Scientist: The target is a corrinoid adenosyltransferase from Bacteroidota, possibly just one domain of it, and the binder is a 79-residue minibinder.

Target: MKVYTKTGDGGTSSLIGGRRVRKNDVHLEIYGTLDELSSFIGLLKNQQELEKYKNELTHIQQTLVNINCIFATDDPEIAKNNSFDIKNIQFLENKIDEYEQMLPPVTDFLIPGENKSNAITNICRTICRRAERRINDLQLAEFQTAAAIYINRLSDYFFVLGRKITY

Starting binder: ESLKEELERLLDKFFRGRESTVELLARAAVNSPNPEIAERFLESLREAAKRPDPRERRRAVRNAAYDFLEELQKAQRKQ

The two are predicted to dock like this:
Amino acid sequence: MKVYTKTGDGGTSSLIGGRRVRKNDVHLEIYGTLDELSSFIGLLKNQQELEKYKNELTHIQQTLVNINCIFATDDPEIAKNNSFDIKNIQFLENKIDEYEQMLPPVTDFLIPGENKSNAITNICRTICRRAERRINDLQLAEFQTAAAIYINRLSDYFFVLGRKITY
Amino acid sequence: ESLKEELERLLDKFFRGRESTVELLARAAVNSPNPEIAERFLESLREAAKRPDPRERRRAVRNAAYDFLEELQKAQRKQ
């Protein structure tokens, strides 16, 4: 189900339910930030060093599409049929645990960008963190809680992935 | 000790370094439209804390959080 309509050229956007909002609305900021994140994940997953991670990165992109739908409305009556699959959080937790087992403990401040793939991974991580800040500006509806947790965990996934592809 | 404070304390033991996730879970529980959902979550966390094996405790806490999130979403669909 599409919960976000294409905007007209008049500087406004519509949420589902016909309510028109200004372009700087926090929902639109979240949508744009997650769309930007998906684009950089696309750049990342096509790096040579990321070939074995391509399927999991594509899965994350698909999950971000669902998350954009969940954040596209603040009306619980319209959104109550938009459930987030909790298995997506389990997926991230399992990957973080798997990669951390392969890595030494973090002991020092890490400077991003040891190579191009690490740099792109850290761009993804920082975009995730910007999305988190925008989500924190919302008065979250309860149906949005699992999606918010996913975005929080996703920033940790990119941190661990960046280390995994460097070590 | 309030409900939120106990939830945060129990979650902090198992989500150290993930303070935003702890806050999101605790806030969602306090704001739950059905207080029985929050009570079941809290009871599951108390039971998880009793497990002697650290790996089993971590898994039990995660499973409690997943079950809570599932129940919360089901409650939203019925409203």

What is the site like?

Colleague: It is mostly helical. The target's Ile86, Ile89 and Ile149 offer hydrophobic surface, with charged Glu93, Asp97 and Arg153 nearby. The binder meets it with helices 2 and 4. All structures and outcomes here are computed predictions, with nothing measured at the bench.

Scientist: Each round builds on the best design so far, the baseline. How does L24V/Y66F do?

Colleague: It scores below the starting design. On helix 2, the shorter Val24 still reaches target Ala148 and Ile149, and adds Leu140. On helix 4, Phe66 lacks tyrosine's hydroxyl and trades target Ile86 for Glu93. Either substitution could be responsible.

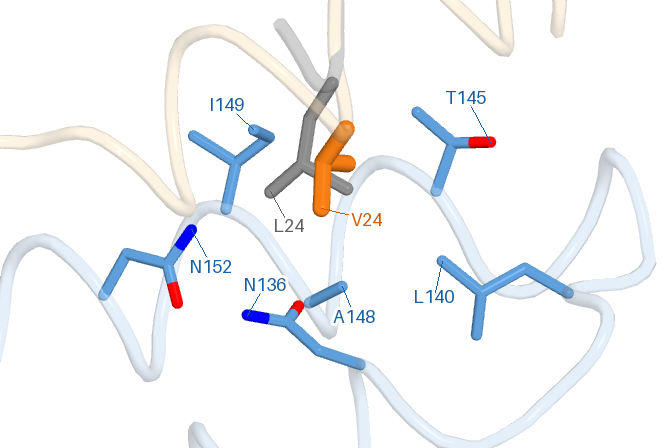
L24V near target Leu140, Ala148 and Ile149, with the old side chain gray, the new one orange and target residues blue. Each close-up shows one of several predicted models, with close polar atoms joined by dashes; only those that persist from model to model count as bonds in the text.

Scientist: And R18S/S20R?

Colleague: That scores above the baseline and replaces it. The binder's loop residue Arg18 only grazes target Arg153 and Asp156, whereas Ser18 hydrogen-bonds to Arg153. On helix 2, Arg20 reaches target Asn136, beyond the short serine's range. Moving a positive charge away from Arg153 may help, though the two effects can't be separated.

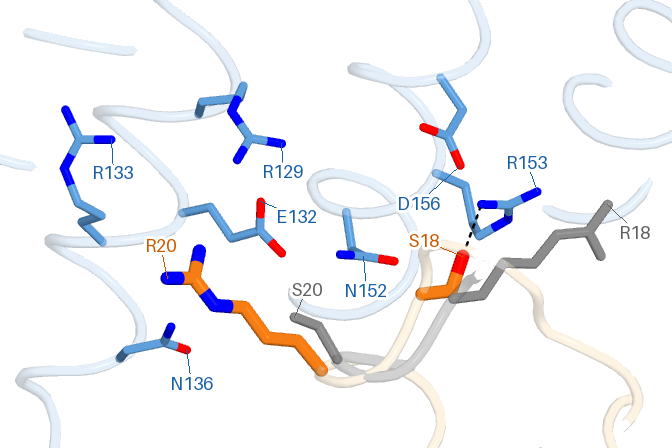
R18S/S20R with target Asn136, Asn152, Arg153 and Asp156.

Scientist: What about R16Y/R62S?

Colleague: The pair scores below the new baseline. Tyr16, in the loop, gains contact with target Arg153, but Ser62 on helix 4 gives up arginine's salt bridges to target Glu93 and Asp97. Leaving those acids without that partner is a plausible cost.

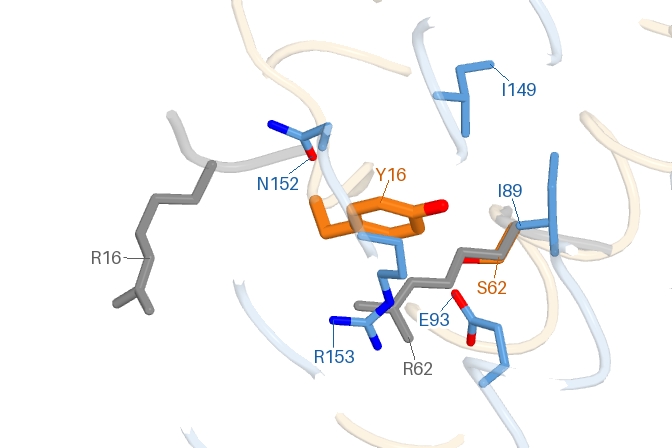
R16Y/R62S near target Glu93 and Arg153, with the old binder laid onto the new pose.

Scientist: How does R62K/Y66T fare?

Colleague: Far below the baseline. Lys62 keeps both salt bridges, although its charge lies close to target Arg153. Thr66 touches only target Ile86, where the tyrosine ring also covers Ile89 and Gln90. I suspect that lost coverage, but lysine may contribute.

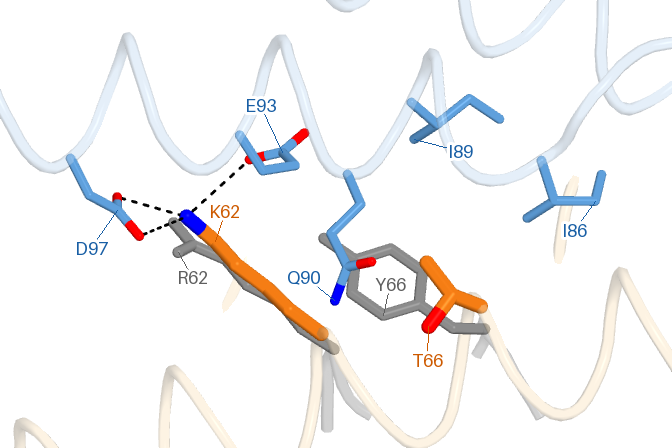
R62K/Y66T with target Ile86, Ile89, Gln90, Glu93 and Asp97.

Scientist: Where does R20L/Q73V land?

Colleague: It also scores far below. Leu20 touches target Glu132, Asn136 and Asn152, but offers these polar residues only hydrocarbon. On helix 4, Gln73 hydrogen-bonds to the backbone of target Phe84, which valine's side chain cannot do. Both substitutions remove polar groups that may suit their surroundings.

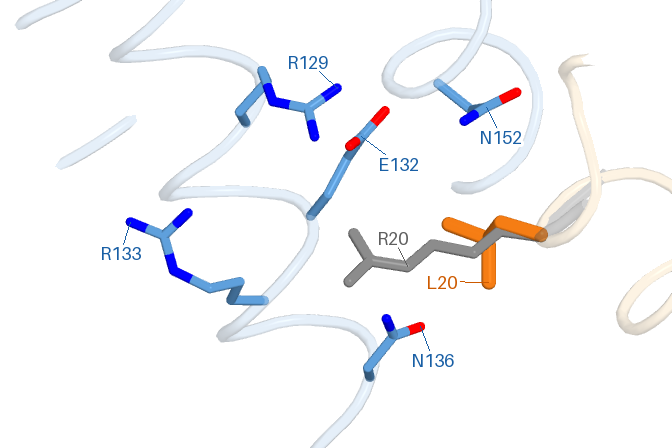
R20L beside target Glu132, Asn136 and Asn152.

Scientist: Next is A75W/Q76A.

Colleague: This scores above the baseline and is carried forward. Near the end of helix 4, Ala75 has no steady contact, while the large Trp75 ring lies against target Glu142. Position 76 shifts from Glu142 to target Phe143, and the binder's Leu69 picks up target Thr145 and Ala146. The helix may be seating more snugly.

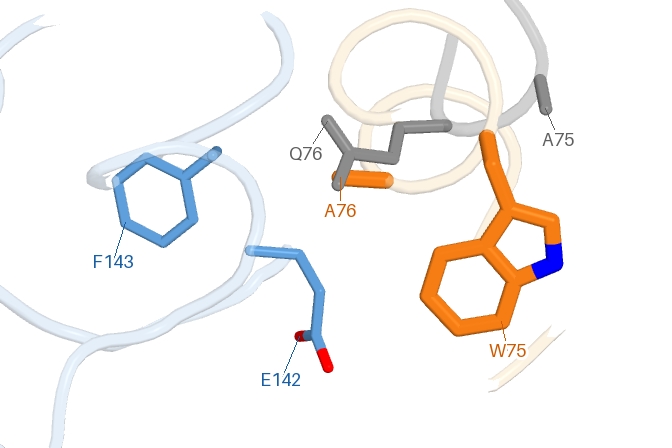
A75W/Q76A beside target Glu142 and Phe143.

Scientist: What happens with F15Y/N63E?

Colleague: It scores above that design, becoming the baseline. In the loop, Phe15 merely brushes target Glu93, while Tyr15 has a hydroxyl to hydrogen-bond with it. On helix 4, Glu63 bonds to target Gln90, where asparagine makes no steady contact. The binder's Tyr66 now bonds to Glu93 too, so a richer polar network may explain the gain.

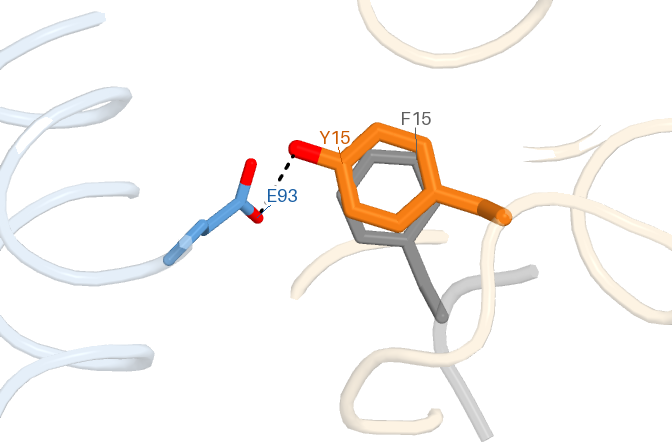
F15Y and target Glu93, with the old binder laid onto the new pose.

Scientist: And S18D/L24F?

Colleague: The result is far below the baseline. Asp18 forms a salt bridge with target Arg153, but also approaches the like-charged Asp156. Phe24 keeps leucine's partners and adds target Leu140. Repulsion or the ring's bulk might outweigh the added contacts.

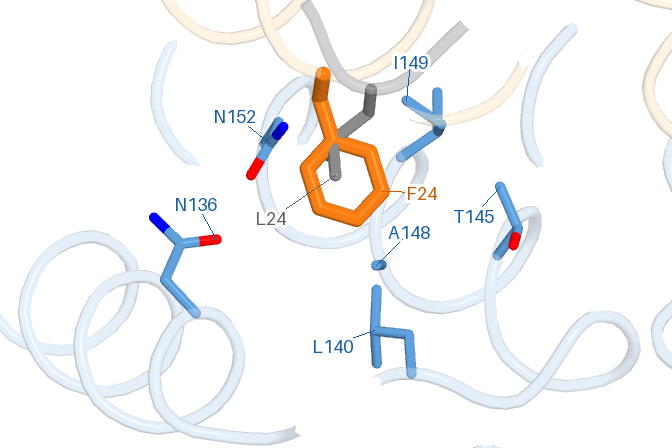
L24F among target Leu140, Ala148 and Ile149.

Scientist: How about S44A/E63Q?

Colleague: It scores about level, so the baseline stays. Position 44, on helix 3, has no steady target contact either way. Gln63 loses the hydrogen bond to target Gln90, which suggests that bond is dispensable, although the binder's Ser18 and Thr21 gain bonds to target Asn152 that could compensate.

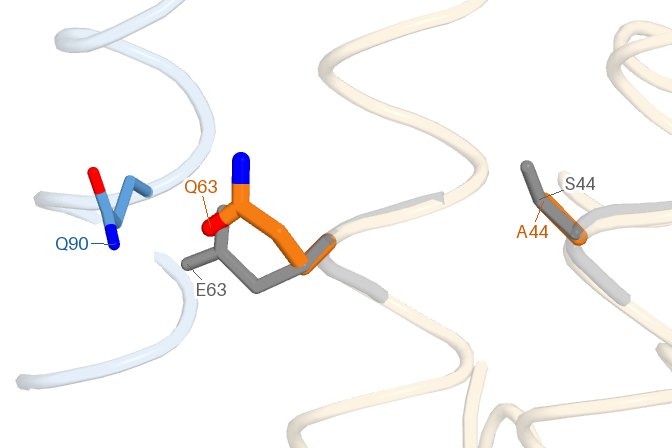
S44A/E63Q, with target Gln90 drawn.

Scientist: What does L25T/N31Y give?

Colleague: A design that scores below the baseline. On helix 2, Leu25 rests against target Ile149, which the shorter, more polar threonine hardly reaches. Position 31 only skims target Glu142 with either side chain. The lost hydrophobic contact seems the likelier cause.

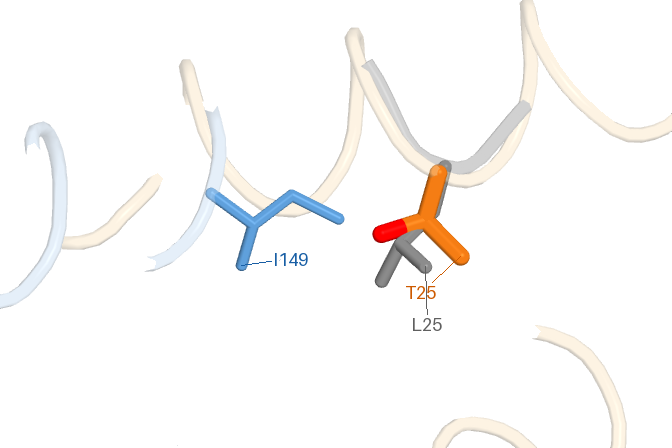
L25T opposite target Ile149.

Scientist: Then R20Q/L69V?

Colleague: That one scores below as well. Gln20 loses arginine's hydrogen bond to target Asn136. Leu69 spans target Ile86, Thr145, Ala146 and Ile149, while valine keeps only Ile86 and Ala146. Both replacements seem short of reach.

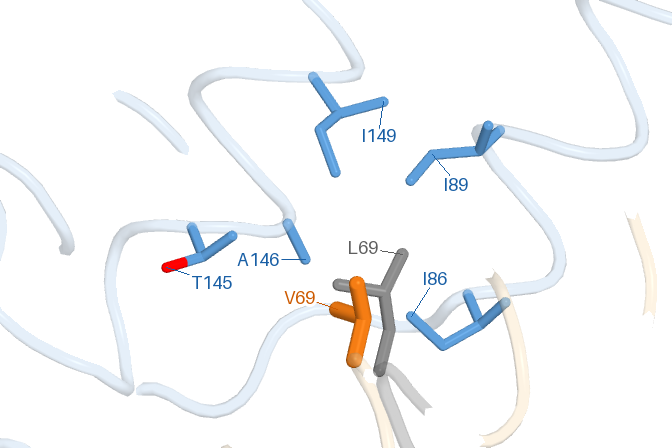
L69V with target Ile86, Thr145, Ala146 and Ile149.

Scientist: What comes of A28V/P33V?

Colleague: It comes in below the baseline. Val28 on helix 2 makes fuller contact with target Thr145 than alanine does, and Val33, in a loop, adds a backbone hydrogen bond to target Glu142. The contacts don't explain the drop.

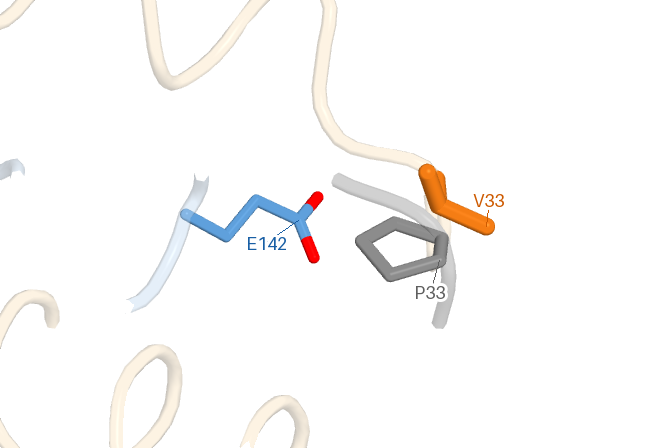
P33V next to target Glu142.

Scientist: And L69A/Q79D?

Colleague: This scores far below. Of leucine's four target partners, Ala69 retains only Ala146. The binder's terminal residue 79 goes from a faint contact with target Lys80 to none. Alanine fares worse than valine did, consistent with a hollow that needs filling, though neither substitution is tested alone.

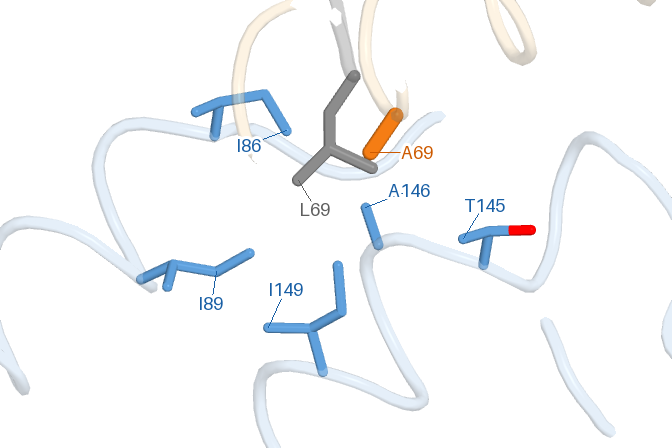
L69A facing target Ile86, Thr145, Ala146 and Ile149.

Scientist: How does R58K/E70Y compare?

Colleague: It scores below the baseline. Both positions are on helix 4. Lys58 preserves the salt bridge to target Asp97, but Tyr70 makes less contact with target Ile86 than glutamate does. The binder's Tyr15 also loses its bond to target Glu93. These modest losses may add up.

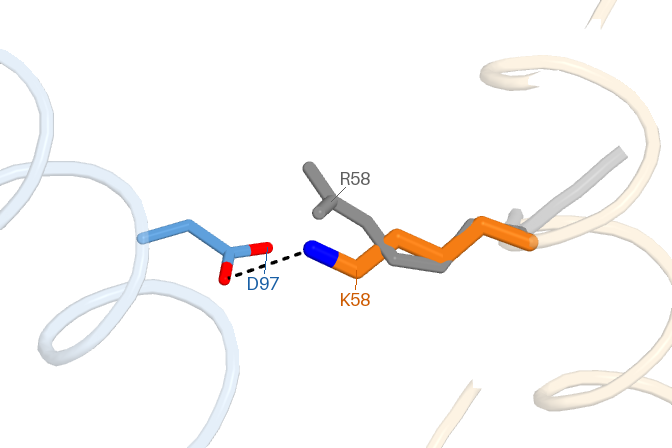
R58K with target Asp97.

Scientist: What about G17E/Y66H?

Colleague: Again, below the baseline. Glu17, in the loop, pairs with target Arg153 but sits near Asp156, much as Asp18 does in its round. His66 hydrogen-bonds to target Gln90 and Glu93, yet its smaller ring leaves Ile89. Extra polar bonds may not make up for that hydrophobic contact.

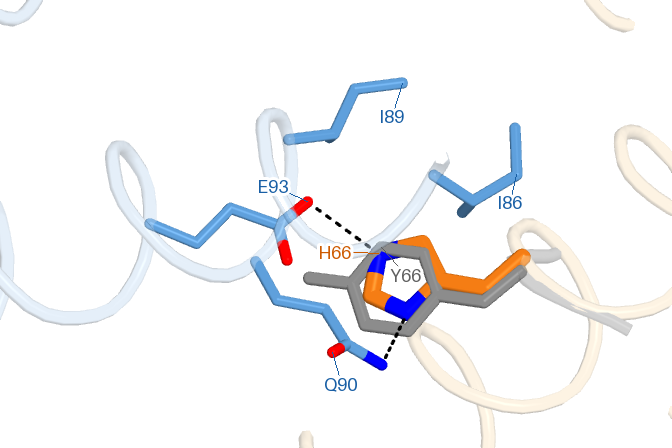
Y66H among target Ile86, Ile89, Gln90 and Glu93.

Scientist: And R16P/E19R?

Colleague: It scores much the same as the baseline, which stays. Pro16 exchanges arginine's salt bridge with target Glu100 for a backbone hydrogen bond to target Arg153, perhaps an even trade. Position 19, on helix 2, has no steady target contact before or after.

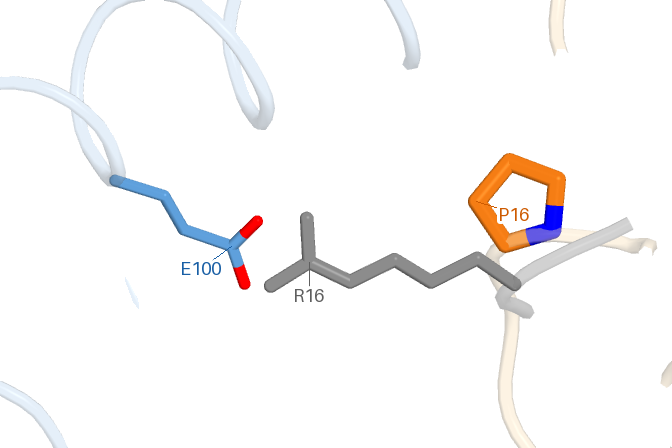
R16P, with target Glu100 drawn.

Scientist: Which design is best overall?

Colleague: The one combining R18S/S20R, A75W/Q76A and F15Y/N63E. It scores far above the start, and its interface is predicted with confidence.

Final binder: ESLKEELERLLDKFYRGSERTVELLARAAVNSPNPEIAERFLESLREAAKRPDPRERRRAVREAAYDFLEELQKWARKQ

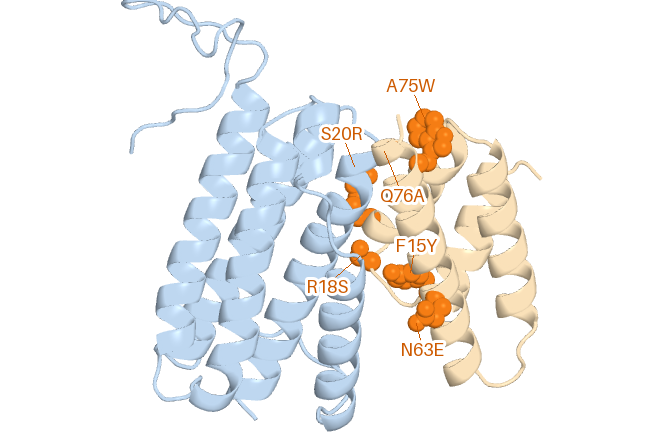
The final complex, with the target pale blue, the binder pale orange and side chains that differ from the start as orange spheres.

Scientist: So what does this target want from a binder?

Colleague: The predictions favor a well-filled hydrophobic center. That means leucines at binder positions 24, 25 and 69 around target Ile149, and tyrosine at 66 across target Ile86, Ile89 and Gln90.

Around that center, they favor matched polar groups. Binder Arg58 and Arg62 pair with the target's Asp97 and Glu93, while Tyr15 and Tyr66 offer hydroxyls to Glu93. Binder Arg20 reaches target Asn136, and Gln73 bonds to the backbone of target Phe84. A small, neutral serine appears to suit binder position 18. Trp75 with Ala76 is also favored, though the tryptophan's contact does not persist in the final model.

They disfavor shrinking binder residues 25, 66 or 69, resizing 24, removing the charge at 62, or placing an acid at 17 or 18 near target Asp156. Since substitutions always come in pairs, each single-position preference is an inference.